User: The site on this Bacillota HTH domain-containing protein mixes exposed hydrophobic side chains with many glutamates and a few lysines. How does a nanobody cover the greasy parts while accommodating so much charge?

The target sequence is: MGDIDELLKEELENPEFAKAWEETELEYQIKEMLVAARIEKKMTQQELSQKSGVRQSNISRIEKGVCVPTLNTLNELAKGLGKRLKIEMI

The starting nanobody, numbered sequentially along its chain, is: DVQLVESGGGLVQPGGSLRLSCAASGDIFSLRGIGWYRQAPGKQRELVATIFGIYKTVYADSVKGRFTISRDNAKNTVYLQMNSLRPEDTAVYYCNALRPRPSSGLRQYWGQGTLVTVSS

This is the structural model for those sequences.
């Protein structure tokens, strides 16, 4: 716990590293949230495609971090997963 | 968890090229970032290059234009192509990977290192 947190602090002291981290954080969180929810529901990407109406190839690209979904696509995926989105500014 | 194995180090003359490989166990798509650090004798470890996700890269100023980081997702491998090598690039090069965890923040993984020597 502490050693992991200390190493993160060291890396984030590098401004270029911190900037790249911040610029990629939201897209990383979105893809990880979608992967985790699909696995929790024990769905394949094909099953999620069928339930959401989103093409399987698009789901694959989103989960790999190649693209960020639109709000409409994200909402369609959430409905296919039996979930609702909640978005907050903090 | 993640194990990292570096390879590709060796002796090369100034102006030469080497390609380092870092093979990761497990799915590299789950990693927040993966990259390379180096440590020369008597010096502090320094960032060389890192890649976040598939496309966002960061390079140390000393290597920009000479080194290129890339990844082969099918092989779970990250590469560092080092061109126009100079004696000051001599160091042990370490692969580093970052994996977020909900309860513990961020976990870092390090390889054992591979020696690069640039000498006439």
């Amino acid at each position: 716990m502490g050693d992991i947190d200390e190493l993160l602090k060291e890396e984030l002291e590098n401004p270029e590293f911190a900037k790249a981290w911040e610029e990629t954080e939201l897209e990383y969180q979105i893809k990880e949230m979608l992967v985790a929810a699909r696995i929790e529901k024990k769905m394949t990407q094909q099953e999620l495609s069928q339930k959401s109406g989103v093409r399987q190839s698009n789901i694959s690209r989103i989960e790999k971090g190649v693209c960020v979904p639109t709000l409409n696509t994200l909402n369609e995926l959430a409905k296919g997963l039996g979930k609702r989105l909640k978005i907050e500014m903090i | 968890d993640v194990q990292l194995v570096e390879s590709g180090g060796g002796l090369v003359q100034p102006g030469g090229s080497l390609r380092l490989s870092c093979a990761a166990s497990g799915d590299i798509f789950s990693l927040r970032g993966i990259g390379w650090y180096r440590q020369a004798p008597g010096k502090q470890r320094e960032l060389v290059a890192t890649i976040f996700g598939i496309y966002k890269t960061v390079y140390a100023d000393s290597v920009k234009g000479r080194f290129t980081i890339s990844r082969d997702n099918a092989k779970n491998t990250v590469y560092l192509q080092m061109n126009s090598l100079r004696p000051e690039d001599t160091a042990v090069y370490y692969c580093n990977a970052l994996r977020p965890r909900p309860s513990s923040g961020l976990r870092q993984y390090w390889g054992q290192g591979t020696l690069v020597t640039v000498s006439s």

Advisor: It begins with CDR2 against the target's helical F17, A20, W21 and T24, CDR1 near Y28 and K31, and CDR3 touching L8, W21 and Y28. All structures and binding outcomes here are computed, not measured.

User: The binder's S103 and S104, in CDR3, make no lasting contact. Do S103H and S104L reduce its hold on the target?

Advisor: No, the predicted hold is about the same. Neither new side chain settles against the target, which probably explains the indifference. The starting nanobody remains the best design so far.

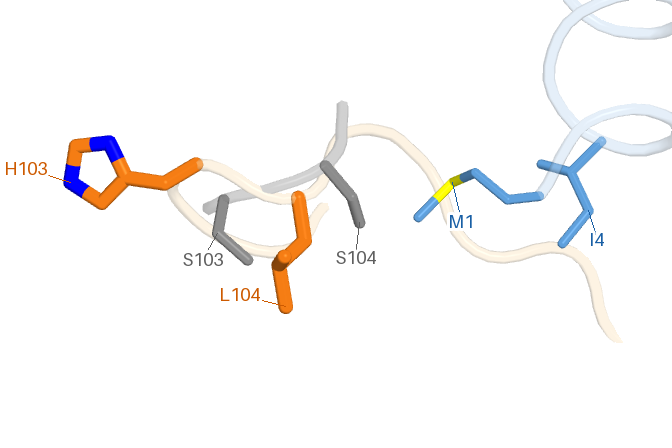
S103H and S104L near target M1 and I4, with old side chains gray, new ones orange and target residues blue. Dashes in these pictures mark polar contacts in a single prediction; a bond that most other predictions lack is treated as absent in the text.

User: In CDR2, I54 touches target V66, while CDR3's P100 meets target Y28 and L106 meets L8 and W21. Do I54W, P100S and L106F leave binding intact?

Advisor: No, they impair predicted binding. W54 spreads across target E27 and the G65 to V68 loop, S100 adds a backbone hydrogen bond to Y28, and F106 keeps the leucine's partners. The binder's F29 loses its backbone bond to target K31, though L31 gains one. The contacts do not explain the decline.

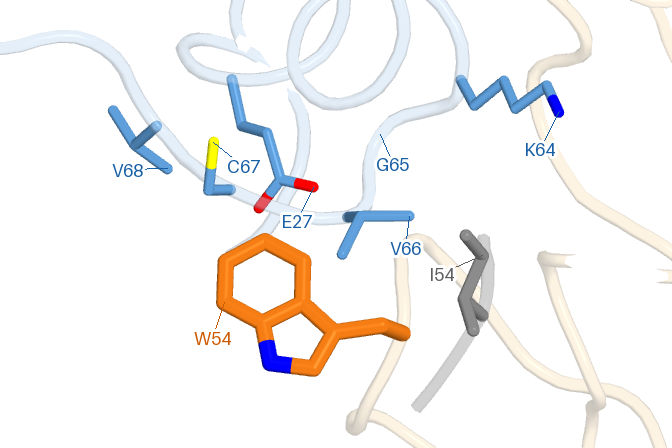
I54W beside target E27 and residues K64 to V68.

User: R32 in CDR1 lies against target W21, T24 and Y28, hydrogen-bonds to T24 and the W21 backbone, and forms a salt bridge with E25. In CDR3, L98 grazes target F17 and W21, and R107 has no regular partner. What consequence do R32T, L98M and R107W have?

Advisor: Predicted binding becomes weaker. M98 sits more firmly against F17 and W21 and W107 brushes target I4, but T32 only touches W21 and T24, and the pose shifts. Losing arginine's polar network is a plausible cause, though it is not isolated.

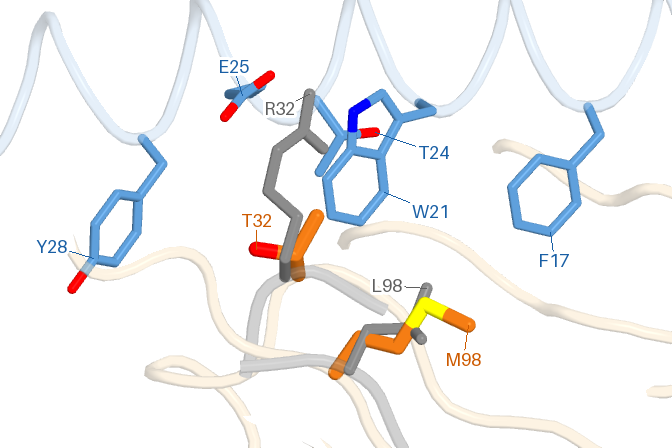
R32T and L98M with target F17, W21, T24, E25 and Y28.

User: CDR1's F29 touches target K64 and bonds through its backbone to K31, while CDR2's Y55 skims target G65. Is a design with F29V and Y55S better, worse or the same as the best design so far?

Advisor: About the same, as modelled. V29 keeps the backbone bond and leans toward target E63, while S55 has no consistent contact. Neither aromatic ring appears essential.

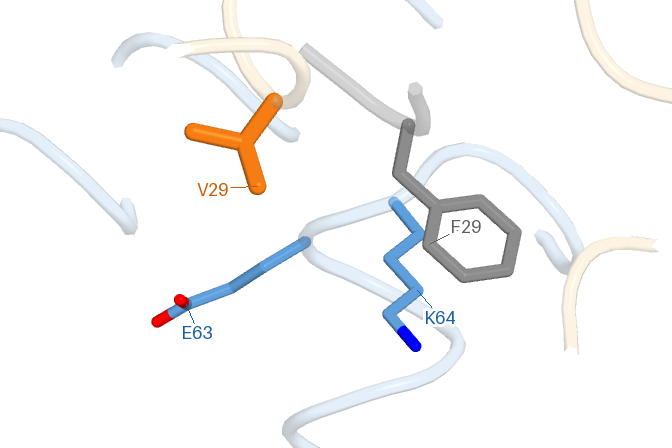
F29V near target E63 and K64, with the old binder laid onto the new pose.

User: Do R32K, T50W and S104N loosen the hold? R32 has its polar network, CDR2's T50 touches target F17, and S104 is free.

Advisor: No, the computed hold is essentially unaffected. K32 retains both hydrogen bonds and the salt bridge to target E25, W50 still meets F17, and N104 stays free. A long, positively charged side chain seems able to stand in for arginine.

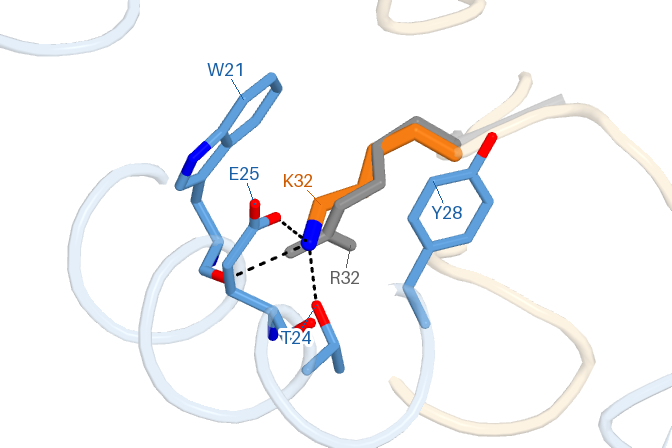
R32K among target W21, T24, E25 and Y28.

User: CDR1's L31 lightly touches target Y28, T50 rests against F17, and CDR3's Q108 grazes L7 and L8. Does binding survive L31V, T50A and Q108L?

Advisor: Yes, it is predicted to be essentially untouched. V31 makes a backbone bond to target K31, A50 only brushes F17, and L108 skims I4. The binder's L106 loses its contacts, while W110 gains a hydrogen bond to target D3, so gains may offset losses.

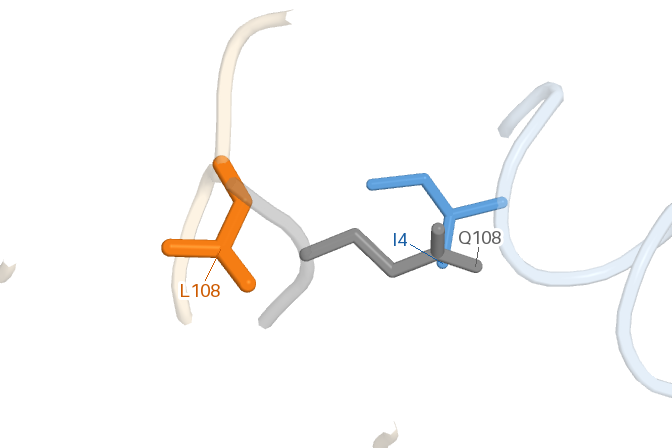
Q108L near target I4, with the old binder laid onto the new pose.

User: What follows from R32Y, I54W and Y55L, given that R32 bridges to target E25, I54 touches V66 and Y55 skims G65?

Advisor: Binding is predicted to weaken. No reliable placement of the binder emerges, so new contacts cannot be described. Removing the charge at 32 or enlarging 54 could each contribute.

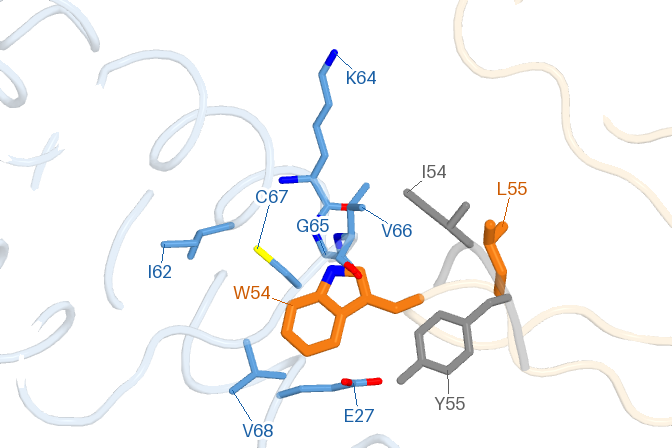
I54W and Y55L near target E27 and K64 to V68, with the variant laid onto the earlier design's pose.

User: CDR2's F52 covers target F17, A20, W21 and T24, and R32 shares the last two. Is R32G with F52W better, worse or the same?

Advisor: Far worse in the prediction, and again the pose is uncertain. Glycine removes all of arginine's side-chain interactions, and tryptophan may crowd the same helix face, but their effects cannot be separated.

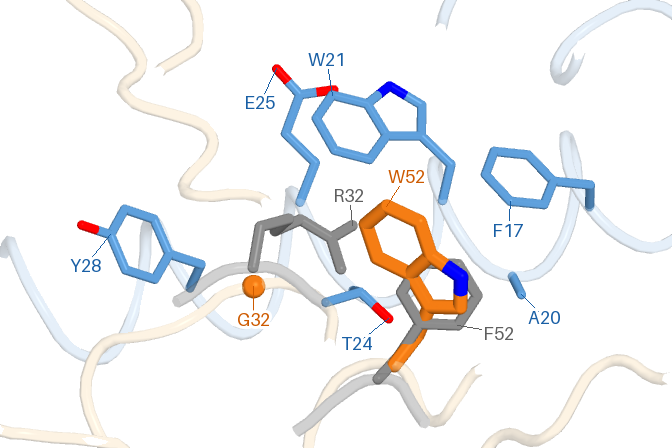
F52W and R32G with target F17, A20, W21, T24, E25 and Y28.

User: Do R32Y, I54F and S104M reduce the hold? They replace the partner of target E25, the contact with V66 and a free serine.

Advisor: Yes, the expected hold is reduced. Y32 lies against target W21, T24, E25 and Y28 without the hydrogen bonds or salt bridge. F54 touches G65 and V66, M104 finds nothing, and the binder's T50 loses target F17. This suggests that filling the space at 32 is insufficient, although the ring at 54 may share the blame.

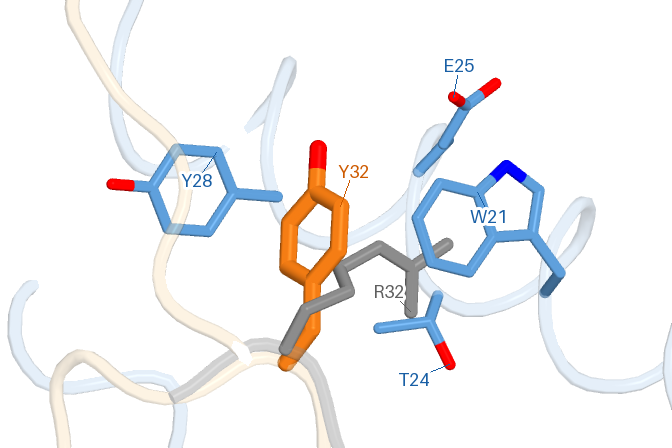
R32Y against target W21, T24, E25 and Y28.

User: With F52 on the target's hydrophobic patch and Y55 just reaching G65, do F52L and Y55W leave binding intact?

Advisor: Yes, predicted binding hardly moves. L52 gives up target T24 but keeps F17, A20 and W21, and W55 merely brushes V66. Leucine apparently covers enough of the patch.

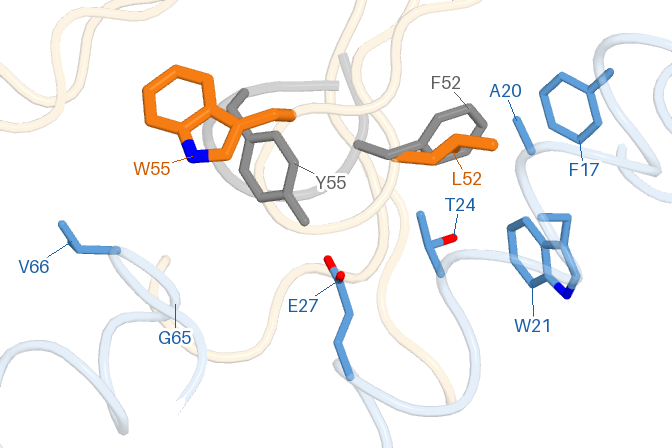
F52L and Y55W with target F17, A20, W21, T24 and V66.

User: In CDR2, V58 touches target E16 and Y59 grazes it, while S103 has no partner. What do V58I, Y59W and S103Y do to binding?

Advisor: It becomes weaker in the model. I58 meets target F17 instead of E16, and the binder's T50 loses F17. W59 still only grazes E16, and Y103 stays free. The larger residue at 58 may displace its neighbor, but that is tentative.

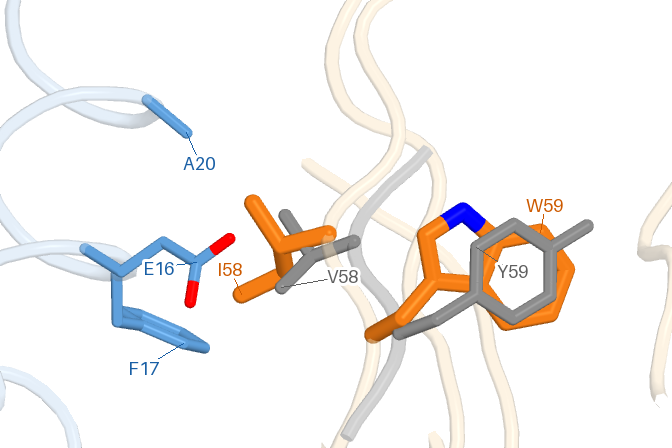
V58I and Y59W near target E16, F17 and A20.

User: F29 meets target K31 and K64, and L106 meets L8 and W21. How does a design with F29S and L106V compare with the best design so far?

Advisor: It is predicted to bind about equally. S29 keeps the backbone bond to K31, and V106 keeps both contacts while adding a backbone bond to target D5. The binder's R32 loses target T24, so that part of its network seems dispensable here.

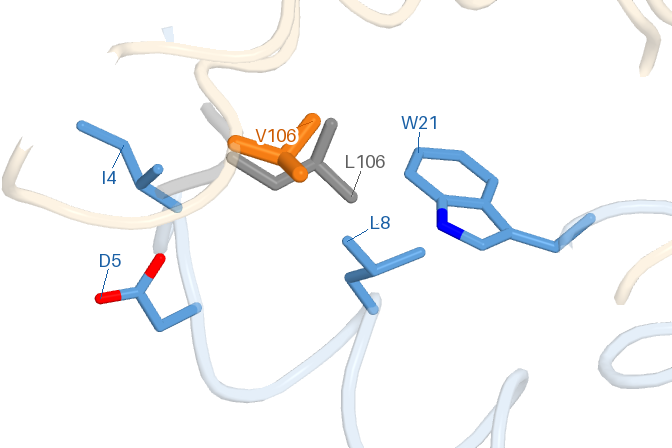
L106V among target I4, D5, L8 and W21.

User: F29 sits against target K64, and CDR3's R99 has no stable contact. Do F29D and R99K weaken the hold?

Advisor: No, the predicted hold becomes firmer. D29 keeps the backbone bond to target K31 and adds a salt bridge with K64, while K99 remains free. The binder's Y37 also picks up target L7. Charge pairing is a plausible reason, since valine and serine at 29 accompany no gain. Both substitutions carry forward into the new best design so far.

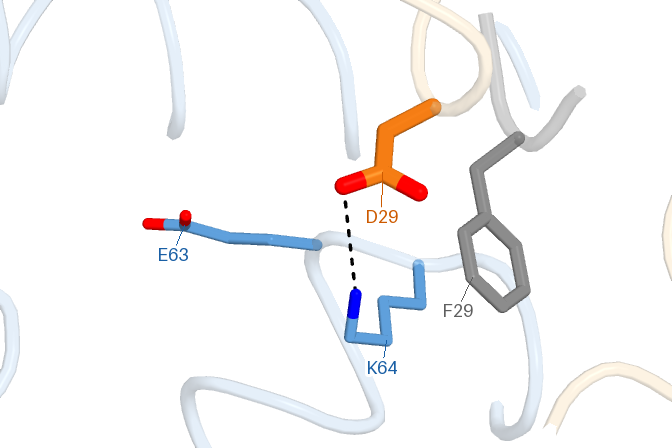
F29D beside target E63 and K64.

User: In that design, CDR2's G53 skims target G65, S104 is free and Q108 touches I4. Is binding preserved with G53D, S104G and Q108R?

Advisor: Yes, and the predicted improvement is large. D53 forms a salt bridge with target K31 and touches G65 and E27, despite sharing the latter's charge. R108 pairs with target D5 and E11 and lies along L7, while G104 has no contact. The binder's Y37 gains a hydrogen bond to target E11 and I54 moves onto T24 and E27, although D29 loses its salt bridge. Matching charges at two separate places probably helps. All three substitutions are kept.

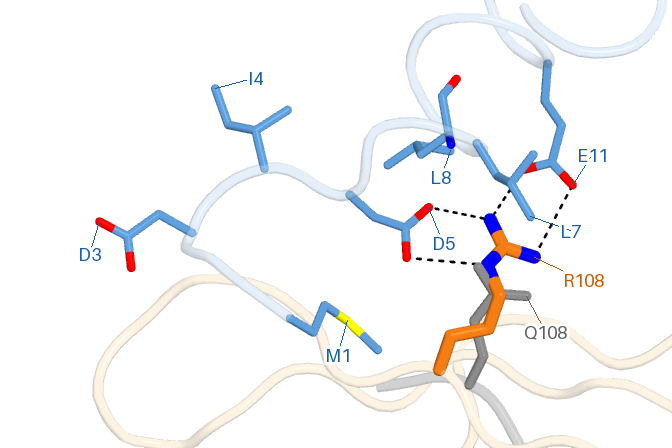
Q108R with target I4, D5, L7, L8 and E11.

User: D53 now pairs with target K31, and CDR3's G105 has no partner. What is the consequence of D53G and G105A?

Advisor: Computed binding becomes weaker. G53 makes no lasting contact, and A105 only brushes target G2 and D3. The binder's I54 also loses target T24, C67 and a backbone hydrogen bond to G65. This supports a role for aspartate in seating CDR2, although G105A could contribute.

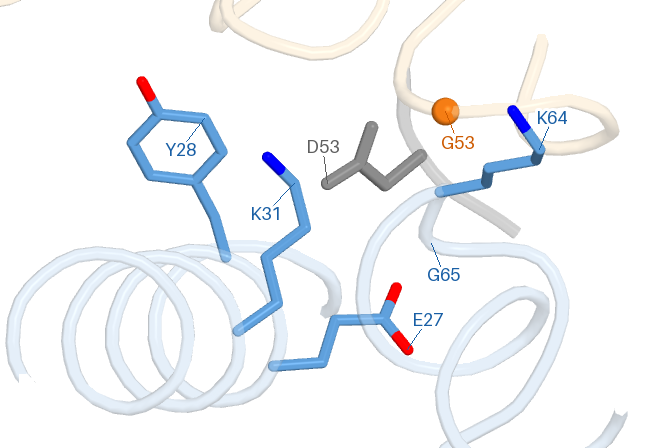
D53G near target E27, K31 and G65.

User: CDR1's S30 bonds through its backbone to target Y28, and L106 touches W21. Are S30Y and L106S better, worse or the same?

Advisor: Worse, by prediction. Y30 keeps that bond, reaches target E32, V35 and A36, and hydrogen-bonds to the A36 backbone. S106 leaves W21 and only grazes D5 and L8, while the binder's I54 loses target T24. Either substitution could be responsible, especially as an earlier design tolerates losing the L106 contacts.

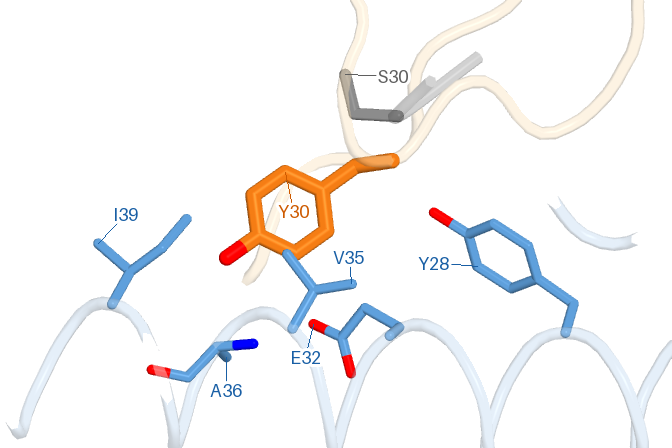
S30Y with target Y28, E32, V35 and A36.

User: F52 covers target F17, A20, W21 and T24, Y59 grazes E16, and G104 is free. Do F52I, Y59L and G104S reduce the hold?

Advisor: Yes, the predicted loss is large. I52 loses target T24, while L59 and S104 contact much as their predecessors do. The binder's L47 loses target F17, and D53 loses E27 and G65. Leucine at 52 also gives up T24 without penalty, so that alone is a poor explanation. Isoleucine's branching near the backbone may fit badly, or glycine at 104 may favor a useful loop shape.

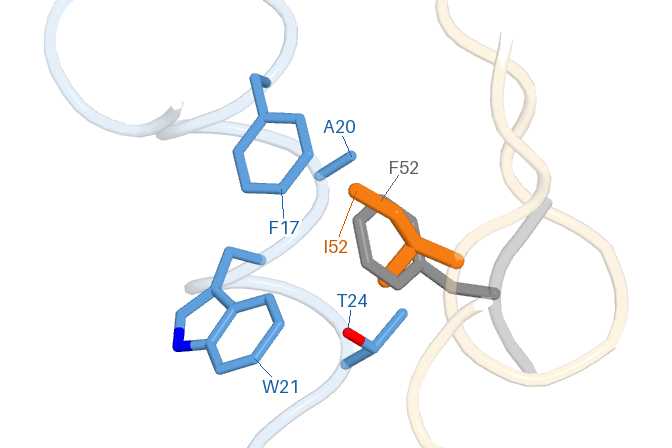
F52I against target F17, A20, W21 and T24.

User: Which design is best overall?

Advisor: The one carrying F29D, G53D, R99K, S104G and Q108R. It is predicted to bind far better than the start, with a confidently modelled interface.

Its sequence is: DVQLVESGGGLVQPGGSLRLSCAASGDIDSLRGIGWYRQAPGKQRELVATIFDIYKTVYADSVKGRFTISRDNAKNTVYLQMNSLRPEDTAVYYCNALKPRPSGGLRRYWGQGTLVTVSS

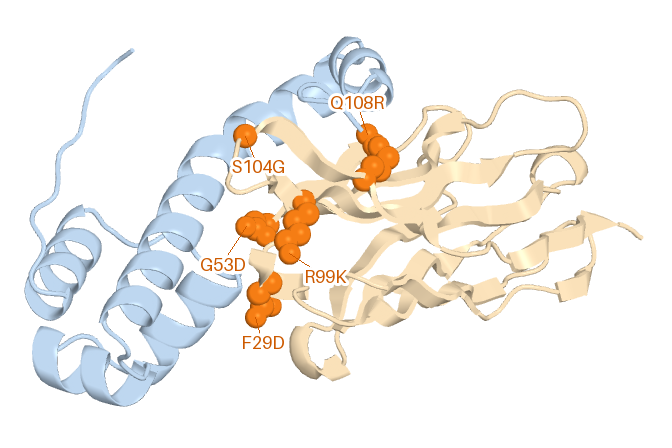
The final complex, with the target pale blue, the binder pale orange and side chains that differ from the start as orange spheres.

User: What does this target want from a binder?

Advisor: The predictions favor a hydrophobic center bordered by complementary charges. At binder position 52, phenylalanine covers target F17, A20, W21 and T24, and leucine is tolerated. Position 32 suits arginine or lysine, which can lie along target W21 and Y28 while pairing with E25. Aspartate at 53 facing target K31 and arginine at 108 facing D5 and E11 belong to the largest predicted gain. Aspartate at 29 accompanies an earlier gain, though its salt bridge does not persist. Backbone bonds from binder positions 29, 30 and 54 reach target K31, Y28 and G65.

The predictions disfavor designs with an uncharged residue at 32, an aromatic at 54, or isoleucine or tryptophan at 52, with the caution that each comes alongside other substitutions. Larger side chains at 103 and 104 find no partner, and added contact area alone does not reliably improve predicted binding.